# Reading a minibinder's interface with ribosomal protein uL18

The starting design is a helical minibinder of 67 residues that lays its first and third helices across the strands and loops of its target, large ribosomal subunit protein uL18 from Desulforapulum autotrophicum. All structures and binding changes here are computed, not measured in a lab.

Target sequence: MANKSTRLVSRLKRQKRIRKRITGTGERPRLCVFRSSAHIYAQVIDDVTGSTLAAASTLDKEFIENKDKLVGKDAATAIGRLVGARALEKGISKVVFDRNGFLYHGRVKALSDGAREAGLNF

Starting binder: QRERERAARDAELGKQSMQRLTQMINDRDAFAKEYEALKAYARKNMSPEYARDLAEMMEELYRWVMQ

Predicted structure:
């Protein structure tokens, strides 16, 4: 007995979820945020090619070498500024922001604010 | 001085690890395999503290890909 109708239903659910995901292109890459307990990471991604066009995190050399130990929202703002500056250095000014299931407040909002301050349009 | 140089090397390896994972975001099976390999690589080649922090960050990317 084939389970083809069950596999079809599962495939349709995945397609619906995929269509709801925010995606970026080379012309307007996706700015997304990942955060852990101690760190924050931002990427500007071309989802078509899988290429990271710019990235910044509290794990970066520039942040690790600084004696200023920014935490929480202040670190997030600094990372937003840094990823924005790096994107602009590569000619990227327009992005789509992907909250990726995180609430738009706290560190996520702070990073967004920093990236806009640096000059990113979204 | 030497601690800063090692931290800079760890940061470069971590950056390369995140870039490598991003290249696979459209292939869940390849991503999952590389994710586990890069966690093991970090534990072997980076300071314990940095490897732990990098692994947490890679896990957030993993959740995004597998969503």
């Amino acid at each position: 007995m084939a389970n083809k109708s069950t596999r079809l239903v599962s495939r349709l659910k995945r397609q619906k979820r995929i269509r709801k995901r925010i995606t970026g292109t080379g012309e307007r890459p996706r700015l997304c945020v990942f955060r852990s307990s101690a760190h924050i990471y931002a990427q500007v991604i071309d989802d078509v090619t899988g290429s990271t066009l710019a990235a910044a995190s509290t794990l970066d050399k520039e942040f690790i070498e600084n004696k200023d130990k920014l935490v929480g929202k202040d670190a997030a703002t600094a990372i937003g500024r840094l990823v924005g500056a790096r994107a602009l250095e590569k000619g990227i000014s327009k992005v789509v922001f992907d909250r990726n299931g995180f609430l738009y407040h706290g560190r996520v909002k702070a990073l967004s604010d920093g990236a806009r301050e640096a000059g990113l349009n979204f | 001085q030497r601690e800063r140089e090692r931290a800079a090397r760890d940061a470069e390896l971590g950056k390369q690890s995140m870039q490598r994972l991003t290249q696979m975001i459209n292939d869940r099976d390849a991503f999952a395999k590389e994710y586990e390999a890069l966690k093991a690589y970090a534990r072997k080649n980076m300071s314990p503290e940095y490897a732990r922090d990098l692994a947490e960050m890679m896990e957030e990317l993993y959740r995004w890909v597998m969503q």

Binder helix 1 runs from target Lys61 past Tyr41 to Gly50. Helix 3 crosses target His39 and Phe34 and ends beside Arg21 and Arg30. Each round makes several substitutions in the running best binder and is compared with it.

## Around target Phe34 and the neighbouring strands

Round 1. Binder Glu60 and Leu61 both rest on target Phe34. What happens with p.Glu60Gln and p.Leu61His?

Prediction: A gain, and both substitutions carry forward. Both residues stay on Phe34, and Gln60 adds contact with target Phe102 and a hydrogen bond to the target's Arg35 backbone. A neutral amide may suit these aromatic neighbours better than a charge, though neither substitution is tested alone.

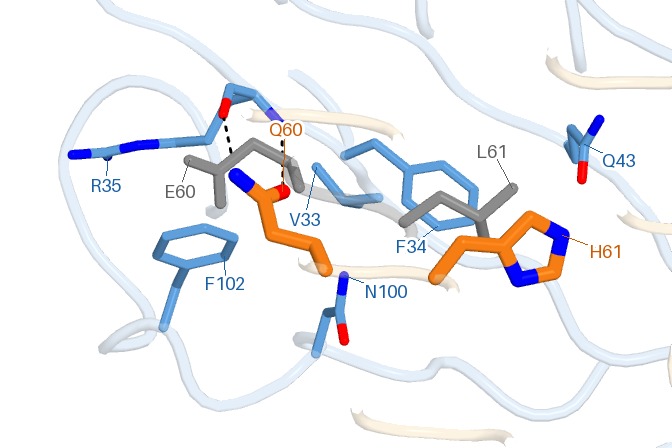
p.Glu60Gln and p.Leu61His near target Phe34, Arg35 and Phe102, with old side chains gray, new ones orange and target residues blue. The close-ups each come from a single predicted structure, whose polar contacts are dashed; the text goes by what most predictions agree on, which may be fewer bonds.

Round 2. Binder Gln19 touches target Thr52, Glu56 meets target Ser36 and the Ser37 backbone, and Gln67 has no regular partner. How do p.Gln19Arg, p.Glu56Lys and p.Gln67His fare?

Prediction: They bring a large predicted loss. The binder cannot be placed reliably, so no contacts explain it. Added positive charge may be unwelcome on an already basic target.

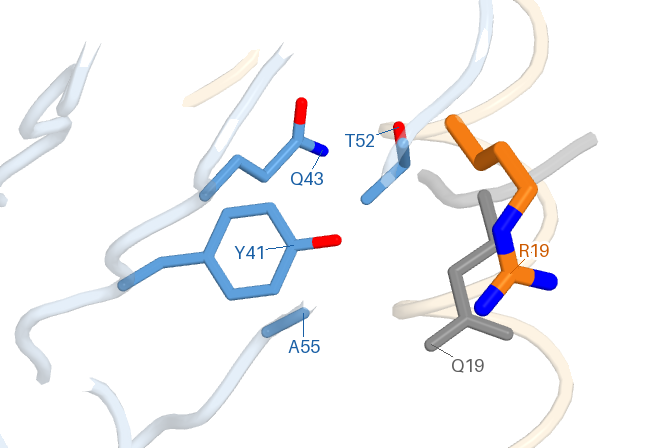
p.Gln19Arg near target Tyr41, Gln43 and Thr52.

Round 3. Binder Gln23 grazes target Gly50, Phe31 lies off the interface in helix 2, and His61 meets target Phe34. What about p.Gln23Glu, p.Phe31Ala and p.His61Gln?

Prediction: A loss. The binder shifts, Gln61 hydrogen-bonds to target Arg30, and binder Met18 leaves target Phe34 and Tyr41. Poorer cover of these rings may be the cost, or removing Phe31 may loosen the binder's own fold.

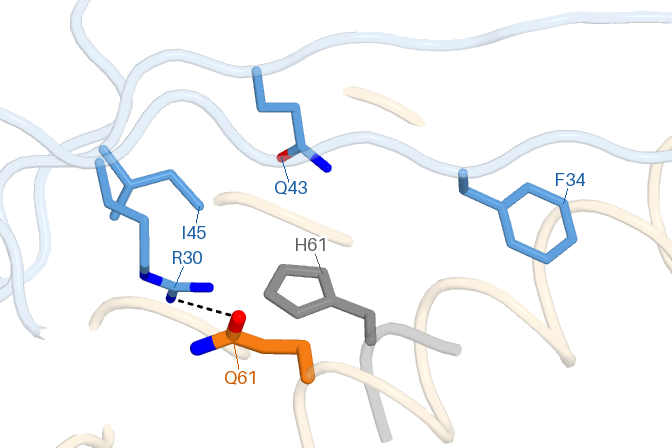
p.His61Gln near target Arg30 and Phe34.

## The target's Leu59 loop

Round 4. Binder Tyr50 leans on target Leu59, and Gln19 on target Thr52. Do p.Gln19Glu and p.Tyr50His matter?

Prediction: Essentially no change, so the running best stays. His50 has no lasting contact, and Glu19 only brushes target Tyr41 and Gln43. The old contacts seem dispensable in this design.

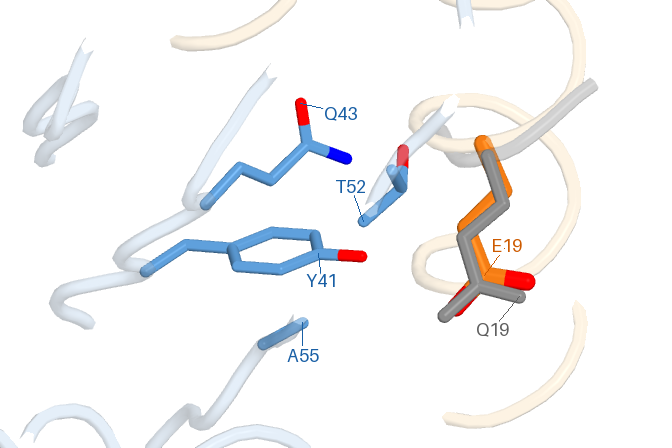
p.Gln19Glu beside target Tyr41, Gln43 and Thr52.

Round 5. Binder Ala11 sits against target Leu59, Gln23 skims target Gly50, and Gln67 is free. What follows from p.Ala11Glu, p.Gln23Met and p.Gln67Asn?

Prediction: The result is a predicted loss. Met23 and Asn67 make only glancing contacts. Glu11 hydrogen-bonds to the backbone of target Asp60 and Lys61, but its charge lies near that of Asp60, and repulsion may outweigh the bonds.

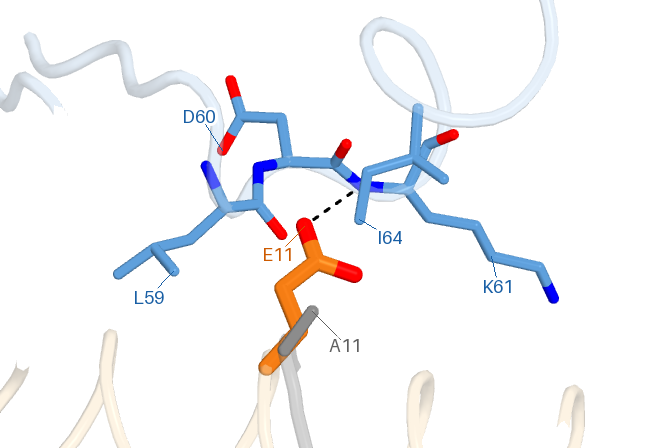
p.Ala11Glu beside target Leu59, Asp60 and Lys61.

## The patch around target Arg21 and Arg30

Round 6. Binder His61 touches target Phe34, while Trp64 lies against target Arg21, Arg30 and Asp47. What do p.His61Gln and p.Trp64Arg do?

Prediction: A loss. No dependable pose emerges, which leaves the structural cause open.

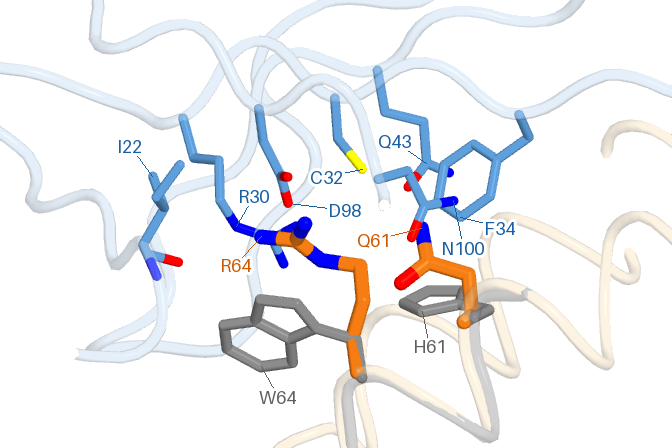
p.Trp64Arg and p.His61Gln, laid onto the earlier pose, near target Arg30, Phe34 and Asp98.

Round 7. Take the same binder residues, plus Ala11 on target Leu59. How does the set p.Ala11Gly, p.His61Met and p.Trp64Arg compare?

Prediction: A predicted gain makes this the running best. Met61 rests on target Phe34, and Gly11 hardly reaches Leu59. Arg64 forms salt bridges with target Asp47 and Asp98, although target Arg21 and Arg30 are close. Since round 6 also has Arg64, the difference between them points to Met61 or Gly11. Flexible, nonpolar methionine is a plausible match for an aromatic ring.

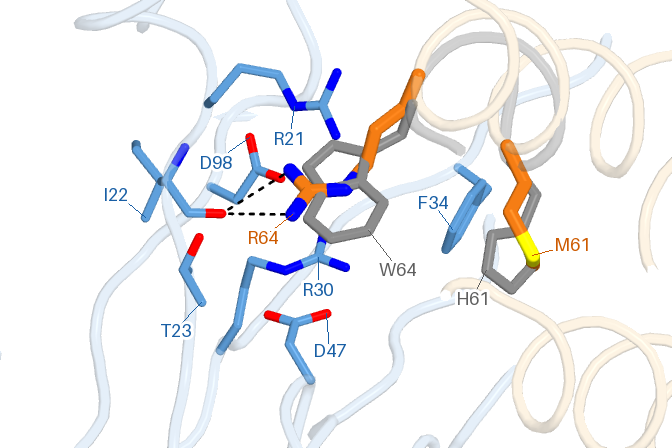
p.Trp64Arg and p.His61Met near target Arg30, Phe34, Asp47 and Asp98.

## From target Tyr41 across to Arg21

Round 8. Binder Lys15 sits near the like charge of target Arg86, Glu56 touches target Ser36, and Arg64 holds its salt bridges. Where do p.Lys15Ile, p.Glu56Gln and p.Arg64Trp lead?

Prediction: To a predicted gain, and all three are kept. Ile15 nestles against target Tyr41, Leu59 and Asp60, and Gln56 hydrogen-bonds to the target's Ser37 backbone. Trp64 spreads over target Arg21, Thr23, Arg30 and Asp47. Replacing repulsion with packing at both sites probably outweighs the lost salt bridges.

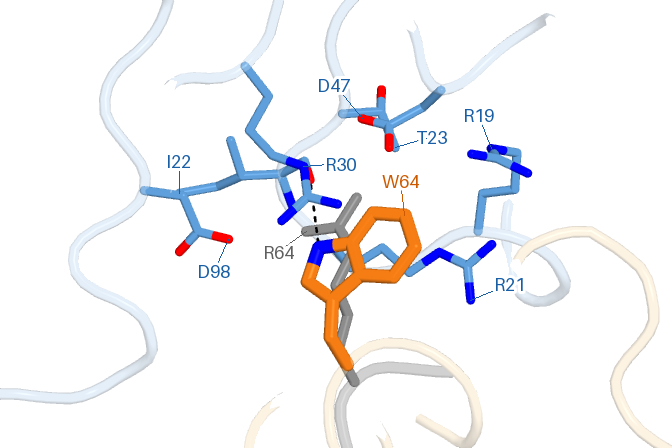
p.Arg64Trp among target Arg21, Thr23, Arg30 and Asp47.

Round 9. Binder Ile15 covers target Tyr41 and Leu59, Tyr50 now spans target His39, Leu59 and Ile64, and Met61 meets target Phe34. What comes of p.Ile15Lys, p.Tyr50Arg and p.Met61Gln?

Prediction: The predicted loss is large. Lys15 trades packing for a salt bridge with target Asp60, Arg50 retains only Leu59, and Gln61 stays on Phe34. An ion pair apparently cannot replace so much nonpolar contact.

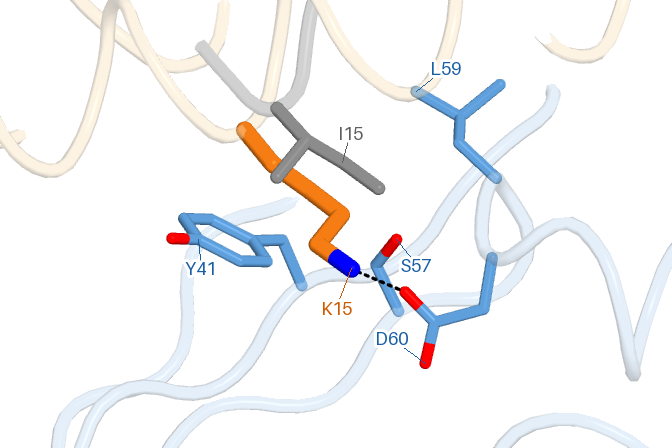
p.Ile15Lys near target Tyr41, Leu59 and Asp60.

Round 10. Binder Gln56 engages target Ser36 and Ser37, and Trp64 covers the target's Arg21 patch. What changes with p.Gln56Glu and p.Trp64Tyr?

Prediction: Binding comes out about level, and neither is kept. Glu56 makes the same contacts as glutamine. Tyr64 still lies on target Arg21 and Arg30 and hydrogen-bonds to Arg21 and Asp47, suggesting that either aromatic side chain can serve.

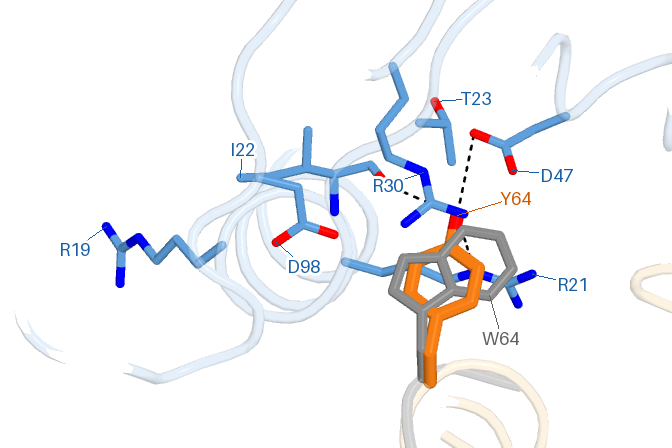
p.Trp64Tyr among target Arg21, Arg30 and Asp47.

Round 11. With binder Ile15 on target Tyr41, Leu59 and Asp60, and Met61 on target Phe34, what is the effect of p.Ile15Lys and p.Met61His?

Prediction: A large loss. His61 still touches Phe34, but Lys15 gives up the packing and sits near target Arg86. Lost nonpolar contact and renewed repulsion are likely contributors.

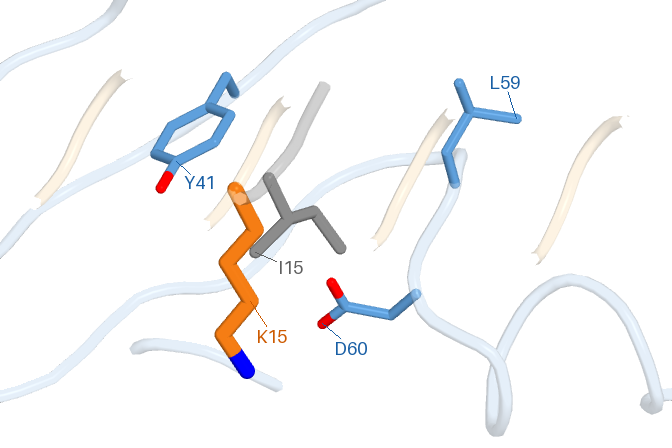
p.Ile15Lys beside target Tyr41, Leu59 and Asp60.

## The target helix at Ile64 and the surface beside it

Round 12. Binder Glu5 grazes target Glu65, Ala8 touches target Lys61 and Glu65, and Met61 lies on target Phe34. How do p.Glu5Leu, p.Ala8Leu and p.Met61His perform?

Prediction: Together they give a predicted loss. Leu5 finds no partner, Leu8 adds target Ile64 as binder Tyr50 loses it, and His61 remains on Phe34. Round 11 shares His61 and falls further, which hints that Lys15 carries its own cost.

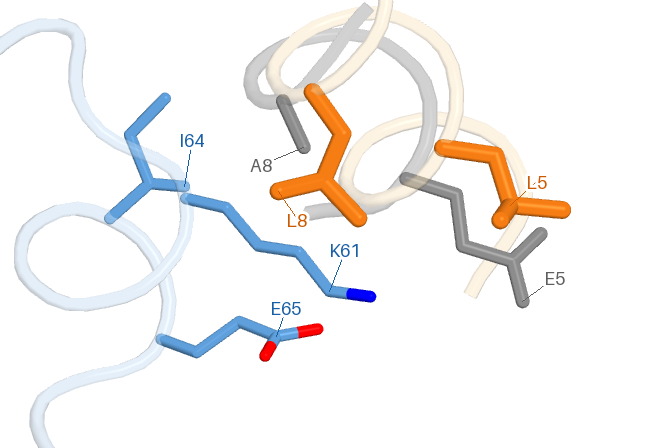
p.Ala8Leu and p.Glu5Leu near target Lys61, Ile64 and Glu65.

Round 13. Binder Ala8 faces target Lys61 and Glu65, Met57 reaches target Phe34, Arg35 and Leu59, and Arg63 has no stable target contact. What about p.Ala8Lys, p.Met57Val and p.Arg63Ser?

Prediction: A large predicted loss follows, despite a salt bridge from Lys8 to Glu65. Val57 touches target Phe34 and Tyr41 but misses Arg35 and Leu59. Short, branched valine may fill this space poorly, and it is less suited to a helix.

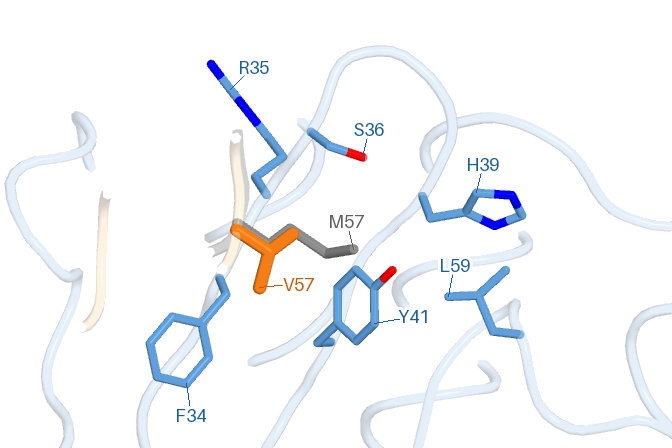
p.Met57Val near target Phe34, Arg35, Tyr41 and Leu59.

Round 14. Binder Glu12 skims target Leu59, loop residue Ile25 rests on target Asp47 and Gly50, and Tyr50 on target His39, Leu59 and Ile64. What do p.Glu12Asn, p.Ile25Val and p.Tyr50Gln bring?

Prediction: A large loss, with no trustworthy placement of the binder. Reduced nonpolar surface may contribute, but histidine at position 50 is tolerated in round 4, so losing tyrosine need not be the cause.

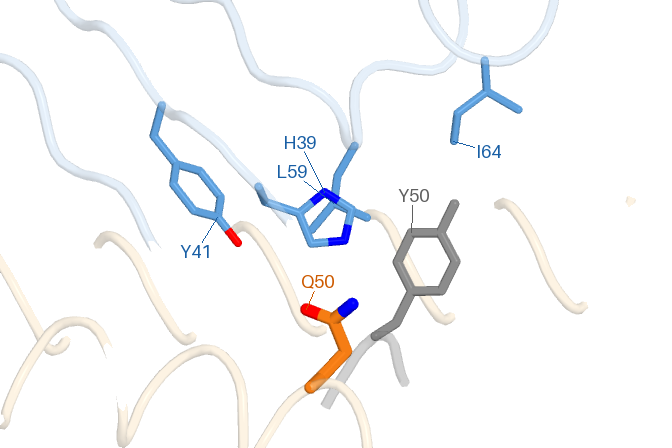
p.Tyr50Gln near target His39, Leu59 and Ile64.

Round 15. Binder Arg4 and Gly11 lightly touch target Ile64 and its surroundings, while Ala8 meets target Lys61 and Glu65. How does the interface respond to p.Arg4Asn, p.Ala8Gln and p.Gly11Arg?

Prediction: With a large predicted loss. Asn4 is out of contact, Gln8 keeps only Lys61, and Arg11 presses on target Leu59 and Ile64. Binder Ile15 parts from target Tyr41, and Tyr50 from target His39, so added bulk may be propping the interface open.

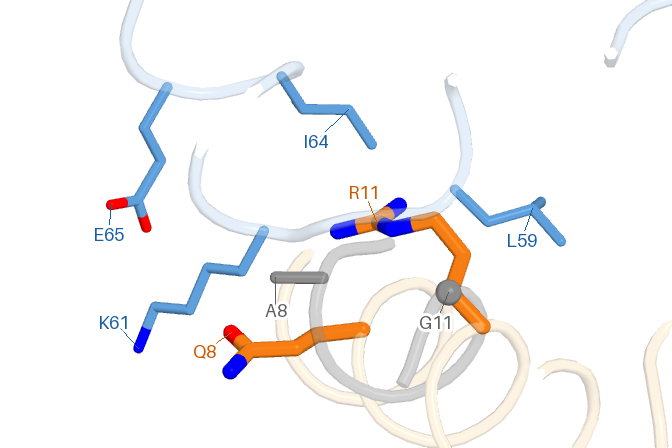
p.Gly11Arg and p.Ala8Gln near target Leu59, Lys61 and Ile64.

## Across the strands to target Asp47

Round 16. Binder Gln56 holds the target's Ser37 backbone, Met61 meets target Phe34, and Trp64 covers target Arg21 and Arg30. What results from p.Gln56Glu, p.Met61Gln and p.Trp64Arg?

Prediction: This set shows a large predicted loss. Glu56 only grazes target Ser36, and Gln61 stays on Phe34. Arg64 pairs with target Asp47 but lies near both target arginines. Because Glu56 and Arg64 both occur in round 7's gain, suspicion falls mainly on polar Gln61.

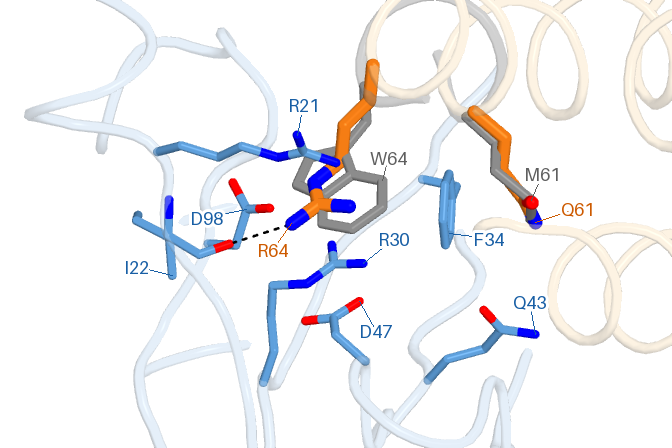
p.Trp64Arg and p.Met61Gln near target Arg21, Arg30, Phe34 and Asp47.

Round 17. Binder Ile15 sits on target Tyr41, Leu59 and Asp60, Gln19 brushes Tyr41, and Gln67 skims the target's Arg21 loop. What happens with p.Ile15Tyr, p.Gln19Trp and p.Gln67Asp?

Prediction: A large loss, in a different pose. Tyr15 meets target Tyr41, Gln43 and Ala55, Trp19 reaches target Ile45, Asp47 and Gly50, and Asp67 makes a backbone hydrogen bond with target Arg17. The bulky rings may not fit the earlier arrangement.

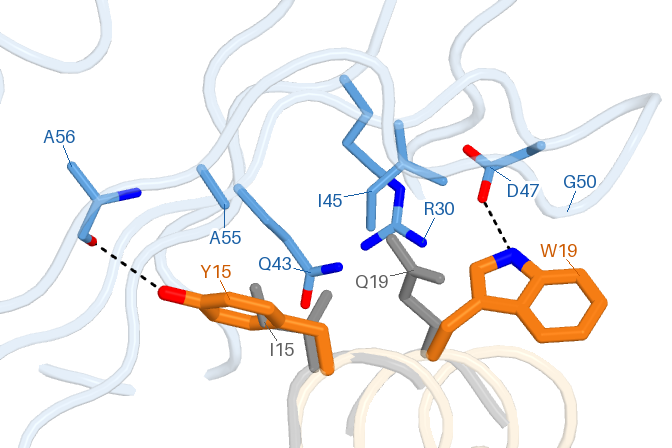
p.Ile15Tyr and p.Gln19Trp, with the old binder laid onto the new pose, near target Gln43, Ile45 and Asp47.

## The whole interface

The overall best comes from round 8, a large predicted gain over the start, with a confidently modelled interface. It carries p.Ala11Gly, p.Lys15Ile, p.Glu56Gln, p.Glu60Gln and p.Leu61Met.

Final binder: QRERERAARDGELGIQSMQRLTQMINDRDAFAKEYEALKAYARKNMSPEYARDLAQMMEQMYRWVMQ

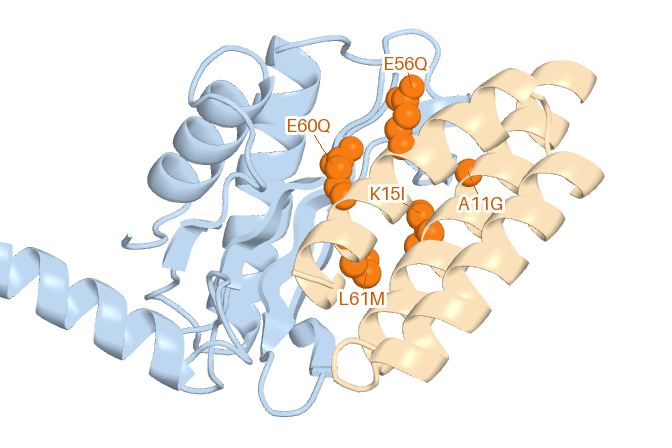
The final complex, target pale blue and binder pale orange, with side chains that differ from the start as orange spheres.

The predictions favor a nonpolar centre: binder Ile15 against target Tyr41 and Leu59, and binder Met18, Met57 and Met61 around target Phe34. At binder position 64 they favor tryptophan or tyrosine against the target's arginines, while arginine there has mixed results. Around the rim, polar binder residues Thr22, Asn26, Asp53, Gln60 and either Gln56 or Glu56 supply hydrogen bonds. Binder positions 8 and 11 seem best kept small.

Since substitutions always come in groups, the warnings are inferences too. The predictions argue against lysine at binder position 15, glutamine or histidine in place of Met61, valine at 57, bulky rings at 15 and 19 together, and giving up nonpolar packing at the centre for a salt bridge.